Designing a minibinder against a bacterial HepT-like domain protein

The starting design was an 81-residue minibinder that laid its first and third helices against a largely helical face of the target, a bacterial HepT-like domain-containing protein. All structures and binding effects described here were computed, and none was measured.

Target sequence: MDNKLEAKIANEVSRIDKLLNDSGLLFEVCAAREPDFIEISAAALTLHSFYNGLENIILLIVKNIDGAVEQDSQWHKFLFEQAFKANAKRTALFRADLKEALESYLYFRHFVRHSYGSELDWDRLRPLVEKIREVWDATKADLNNFRQNN

Starting design: SSDLDKLFKEFVFEIMKLMDSRDEFESDEEFQSKLIEIMLRYLPRFEKALKKMEDPAERERFEKYLGLIEKLVKFLMSSSN

On the binder's first helix, Phe8, Val12, Ile15 and Met16 covered the target's surface from Ile38 to His48. On its third, Tyr65, Leu68, Leu72 and Phe75 lay across a patch that included target Leu19, Leu26 and Leu45, with salt bridges at the edges of the interface. Each design below was compared with the parent sequence, meaning the best one found up to that point.

The thing to know about L72N was that it greatly strengthened the predicted interaction. On the third helix, Leu72 had rested against target Leu19 and Leu45. Asparagine kept the Leu45 contact and hydrogen-bonded to target Thr46 and Ser49, suggesting that the amide satisfied hydroxyl groups that leucine could not. This design became the parent sequence.

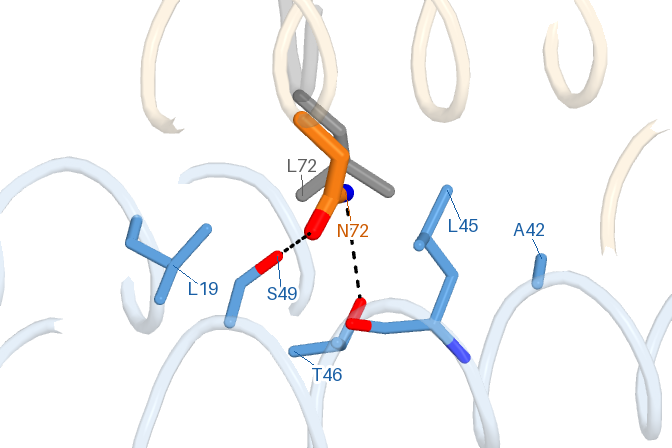
L72N near target Leu45, Thr46 and Ser49, with the old side chain gray, the new one orange and target residues blue. Each close-up shows one of several predicted models, with close polar atoms joined by dashes; the discussion ignores those that don't recur across predictions.

The binder with F8M was expected to bind about as avidly as the parent sequence. Methionine touched target Ile38 just as phenylalanine had, so an aromatic ring seemed dispensable at this first-helix position. The change was not kept.

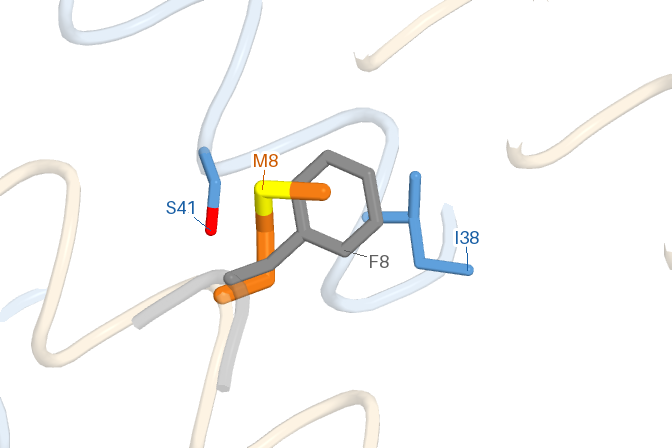
F8M beside target Ile38 and Ser41.

What L68K did, basically, was reduce predicted binding sharply. Leu68, on the third helix, had lain against target Asp22, Ser23 and Leu26. Lysine still reached Leu26 but hydrogen-bonded to the backbone of Asp22 without forming a salt bridge, and binder Tyr65 lost its hydrogen bond to target Glu39. The charge was probably poorly accommodated, and leucine stayed.

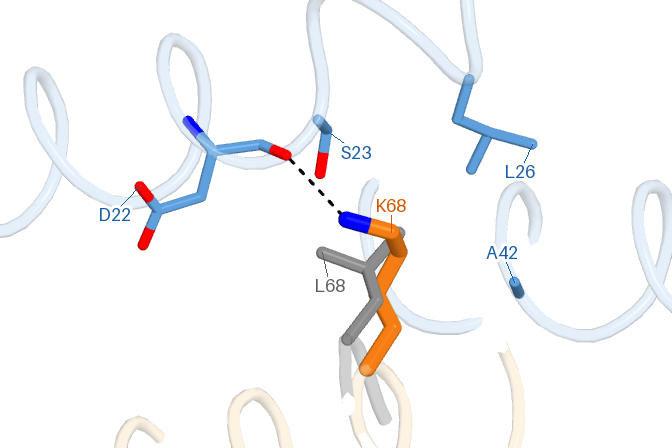
L68K near target Asp22, Ser23 and Leu26.

Y65H was worth a look, because it impaired modelled binding. Histidine preserved this third-helix position's contact with target Ile38 and its hydrogen bond to Glu39, but no longer touched target Leu26. Tyrosine's longer reach apparently mattered, and it was retained.

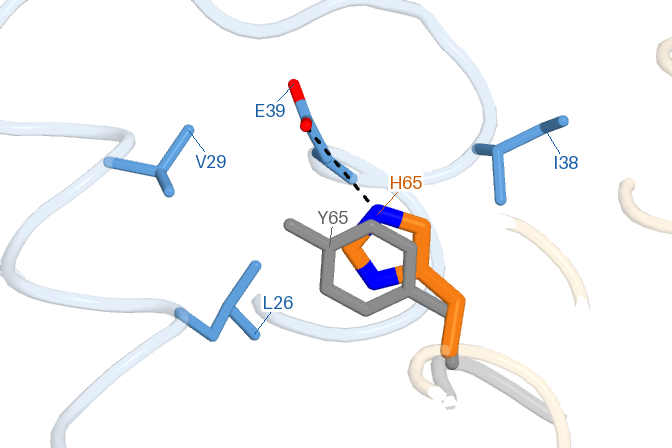
Y65H among target Leu26, Ile38 and Glu39.

K9E/L68R/F75M, applied to this binder, yielded a far looser predicted binder. Lys9 had touched target Phe37 and Gly117, Leu68 the patch around target Leu26, and Phe75 a broad surface including target Arg15 and Leu19. The new design could not be placed reliably on the target, so no single change could be blamed, and all were dropped.

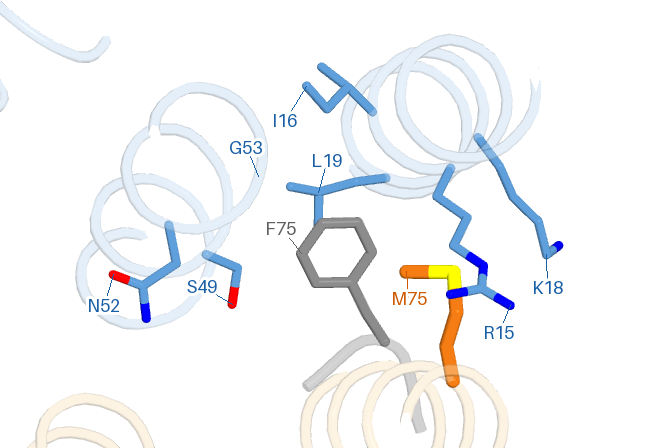
F75M near target Arg15, Ile16, Leu19 and Ser49.

The thing to know about D20E/R22I/F75I was that it weakened the predicted interaction. Binder Glu20 kept aspartate's salt bridge to target Arg113 and added one to Arg109, while binder position 22 made no lasting contact either way. Ile75 touched target Lys18 but lost phenylalanine's contacts with target Ile16, Ser49 and Gly53. That loss may have outweighed the extra charge pairing, although the changes were not separated. None was kept.

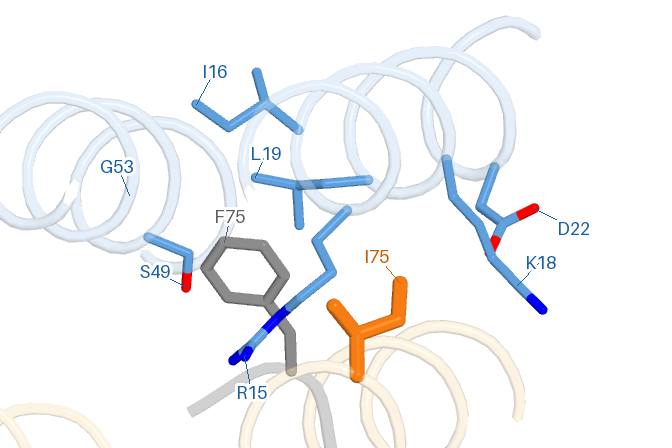
F75I near target Arg15, Ile16, Lys18 and Leu19.

The binder with N81R was expected to bind more avidly than the parent sequence. At the binder's C-terminus, asparagine had hydrogen-bonded to target Asn56 and touched Leu59, whereas arginine only grazed those residues and target Lys63 and Trp75. These contacts did not explain the gain. The change was carried forward.

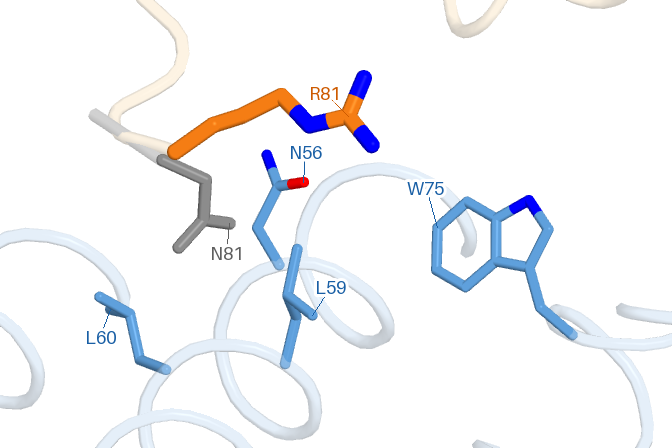
N81R near target Asn56, Leu59 and Trp75.

What L68A did, basically, was reduce predicted binding. Alanine made no persistent contact where leucine had covered target Asp22, Ser23 and Leu26. A lone methyl group was presumably too small for the space, so Leu68 remained.

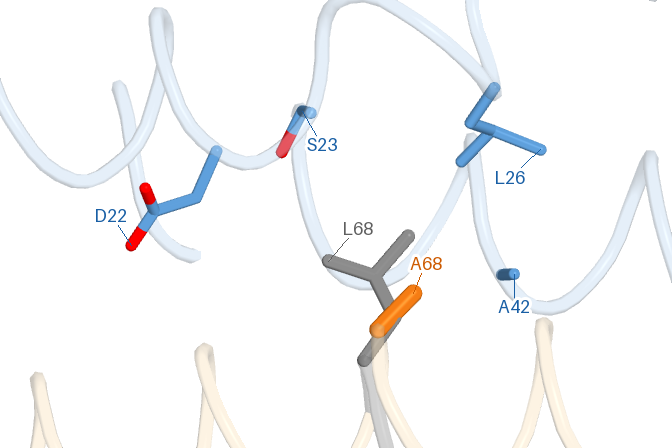
L68A opposite target Asp22, Ser23 and Leu26.

F8H was worth a look, because it severely impaired modelled binding. Histidine still touched target Ile38 and added Ser41, while binder Leu4 lost contact with Ile38 and binder Tyr65 lost its hydrogen bond to target Glu39. Since methionine had been tolerated, the likely problem was a polar ring on a hydrophobic patch. The change was discarded.

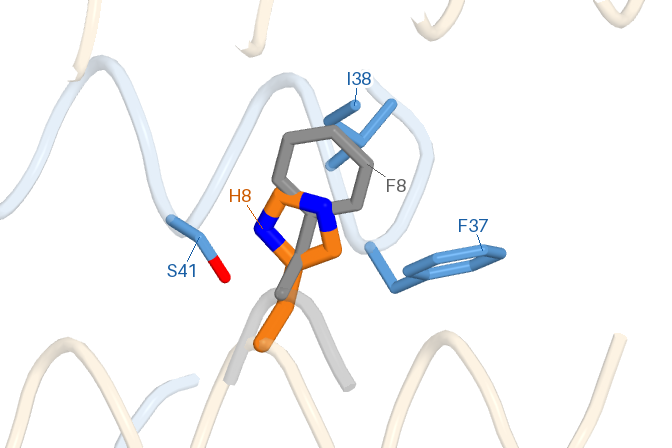
F8H near target Phe37, Ile38 and Ser41.

R61Y, applied to this binder, yielded a tighter predicted binder. Arg61, on the third helix, had formed salt bridges with target Asp36 and Glu39 but also sat close to target Arg33. Tyrosine hydrogen-bonded to Asp36 and lay against Ile38 and Glu39. Relief of charge repulsion and added packing plausibly repaid the lost salt bridges, and Tyr61 entered the parent sequence.

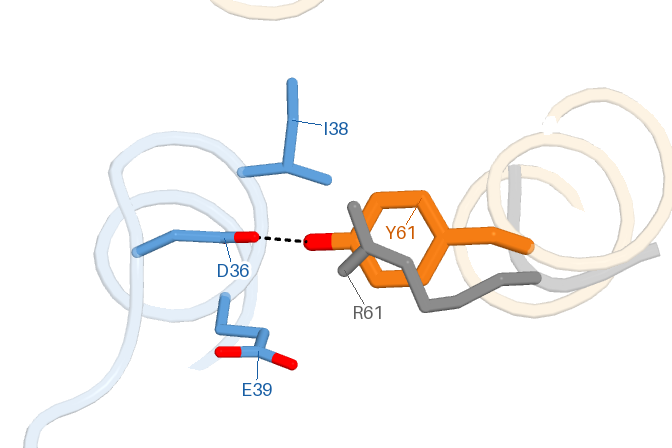
R61Y beside target Asp36, Ile38 and Glu39.

The thing to know about I69K was that it greatly weakened the predicted interaction. Ile69, also on the third helix, had sat against target Ala42 and Leu45; with lysine, no dependable binding arrangement emerged. Burying a charge against these nonpolar residues was probably too costly, and isoleucine stayed.

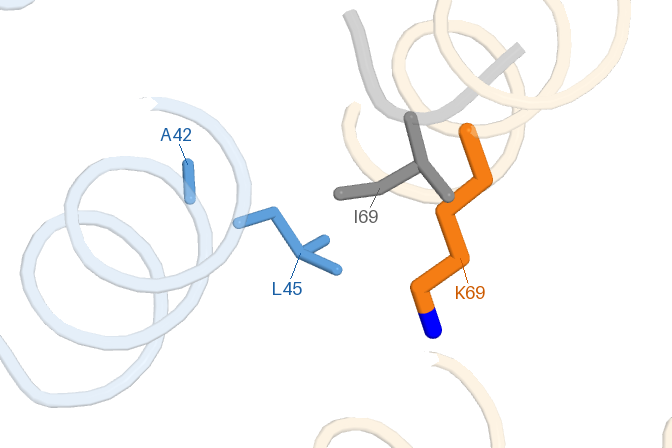
I69K facing target Ala42 and Leu45.

The binder with F8K/N72P/F75M was expected to bind far less avidly than the parent sequence. Its position on the target was uncertain. The changes put a charge where Phe8 had met target Ile38, replaced Asn72, the partner of target Ser49, with helix-disrupting proline, and removed the broadly packed Phe75 ring. Any of these could have contributed, and none was kept.

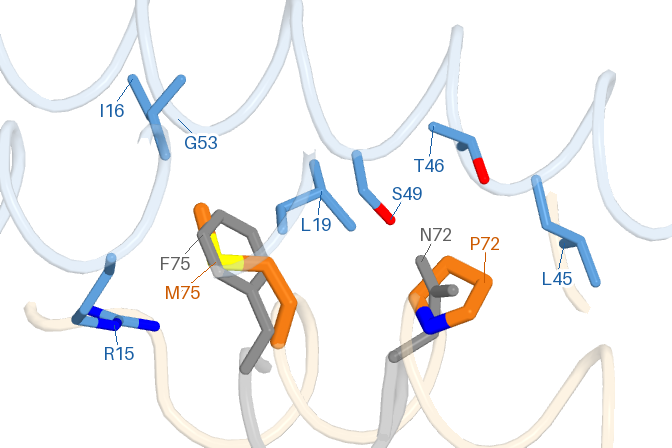
F75M and N72P near target Arg15, Leu19, Leu45 and Ser49.

What M16L/M19G/F75Y did, basically, was leave predicted binding about as it was. Binder Leu16 kept methionine's contacts with target Leu45, His48 and Val112 but lost Ala44, and binder Gly19 only brushed target His48 and Asn52, which methionine had covered. Tyr75 stayed against target Arg15 and Leu19, lost Ile16 and Gly53, and hydrogen-bonded to the Ser49 backbone. Gains and losses may have cancelled, and the parent sequence stood.

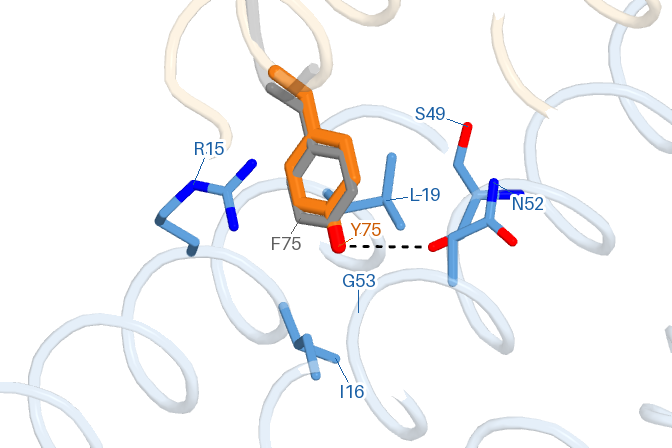
F75Y near target Arg15, Leu19 and Ser49.

I69L was worth a look, because it scarcely moved modelled binding. Leucine met target Ala42 and Leu45 as isoleucine had, suggesting that either branched hydrocarbon fitted. It was not adopted.

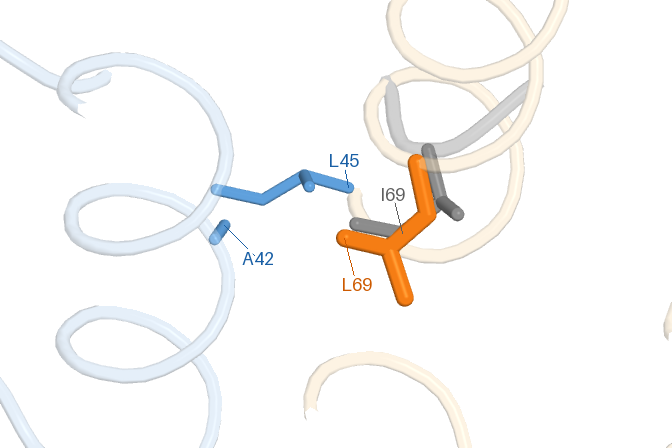
I69L against target Ala42 and Leu45.

L68T, applied to this binder, yielded a predicted binder roughly equivalent to the parent sequence. Threonine gave up leucine's contacts with target Asp22 and Leu26 and touched Ala42 instead. Unlike alanine it found a partner, and unlike lysine it brought no charge, which might explain the tolerance. Leucine was retained.

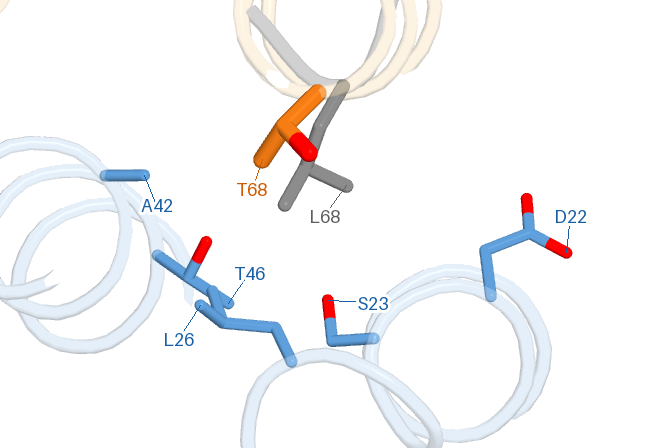
L68T among target Asp22, Leu26 and Ala42.

The thing to know about F13L was that it left the predicted interaction essentially alone. On the first helix, Phe13 had rested on Tyr116 in a target loop, whereas leucine only skimmed Tyr116 and Gly117. That ring contact apparently contributed little. The change was not kept.

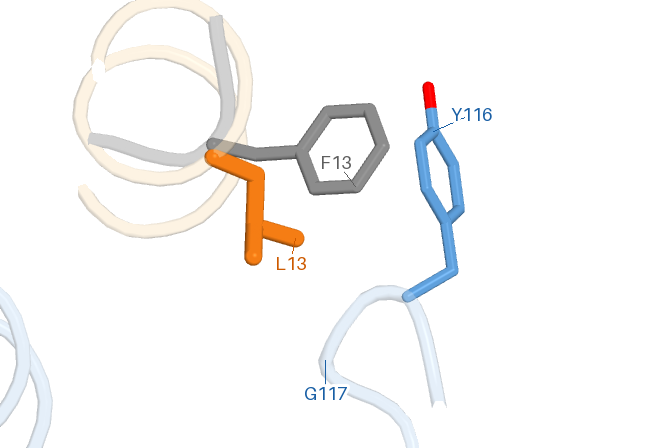
F13L near target Tyr116 and Gly117.

The binder with I69M was expected to bind less avidly than the parent sequence. Methionine kept target Ala42 and Leu45 and added Ser41, so the contacts did not account for the decline. A long, flexible chain may have suited the site less than compact isoleucine or leucine. Ile69 remained.

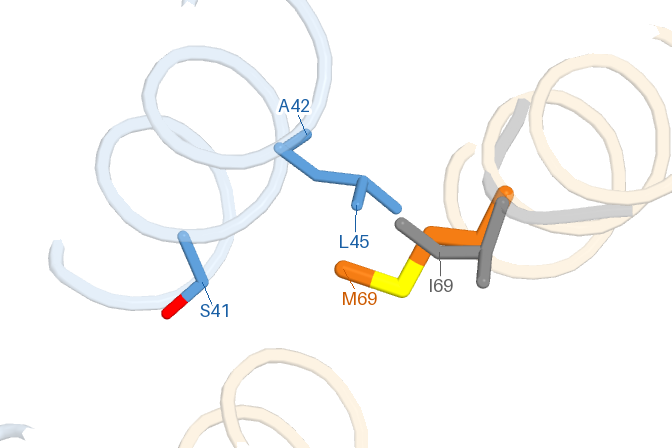
I69M near target Ser41, Ala42 and Leu45.

What M19Q/Y61H/S80H did, basically, was boost predicted binding. Binder Gln19 kept methionine's contacts with target His48 and Asn52, lost Ser49 and gained a hydrogen bond to His48. His61 preserved the hydrogen bond to target Asp36 but left Ile38, while His80, in the binder's tail, lost serine's backbone hydrogen bond to target Asn56. Glutamine's new bond was a plausible contributor, but no design isolated it. All three changes were kept.

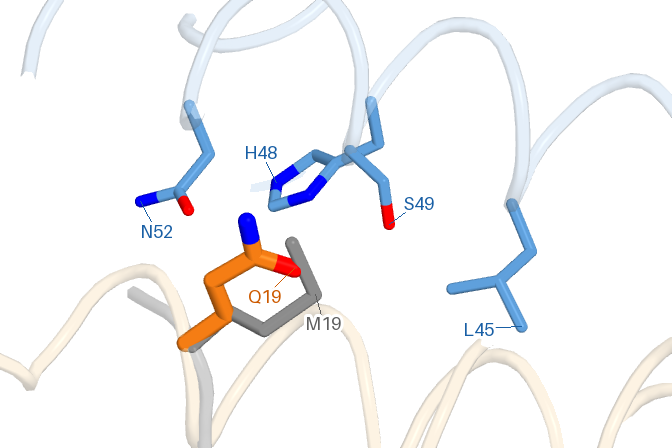
M19Q near target His48, Ser49 and Asn52.

This design was the best overall. It differed from the start by M19Q/R61H/L72N/S80H/N81R and was predicted to bind far better, with a confidently modelled interface in which binder Arg81 now formed a salt bridge with target Glu55.

Final design: SSDLDKLFKEFVFEIMKLQDSRDEFESDEEFQSKLIEIMLRYLPRFEKALKKMEDPAEREHFEKYLGLIEKNVKFLMSSHR

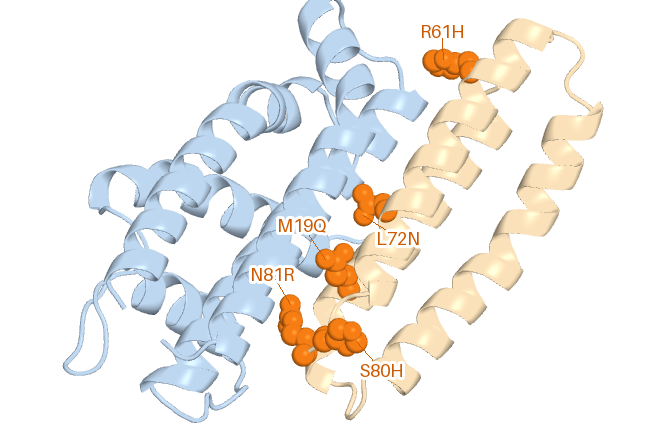
The final complex, with the target pale blue, the binder pale orange and side chains that differ from the start as orange spheres.

The predictions favored a hydrophobic core on the binder: phenylalanine or methionine at position 8 against target Ile38, isoleucine or leucine at 69 against target Ala42 and Leu45, and leucine or threonine at 68. Tyr65 spanned target Leu26 to Glu39, and an aromatic ring at 75 appeared to suit target Arg15 and Leu19, though that position was never changed alone.

They also favored neutral hydrogen-bonding side chains on the binder, above all Asn72 facing target Ser49. Tyrosine at 61 suited target Asp36, as did histidine within a combined change that also placed Gln19 against target His48, and arginine was preferred at 81. The changes to avoid were lysine at 68 or 69, histidine at 8 or 65, alanine at 68 and methionine at 69.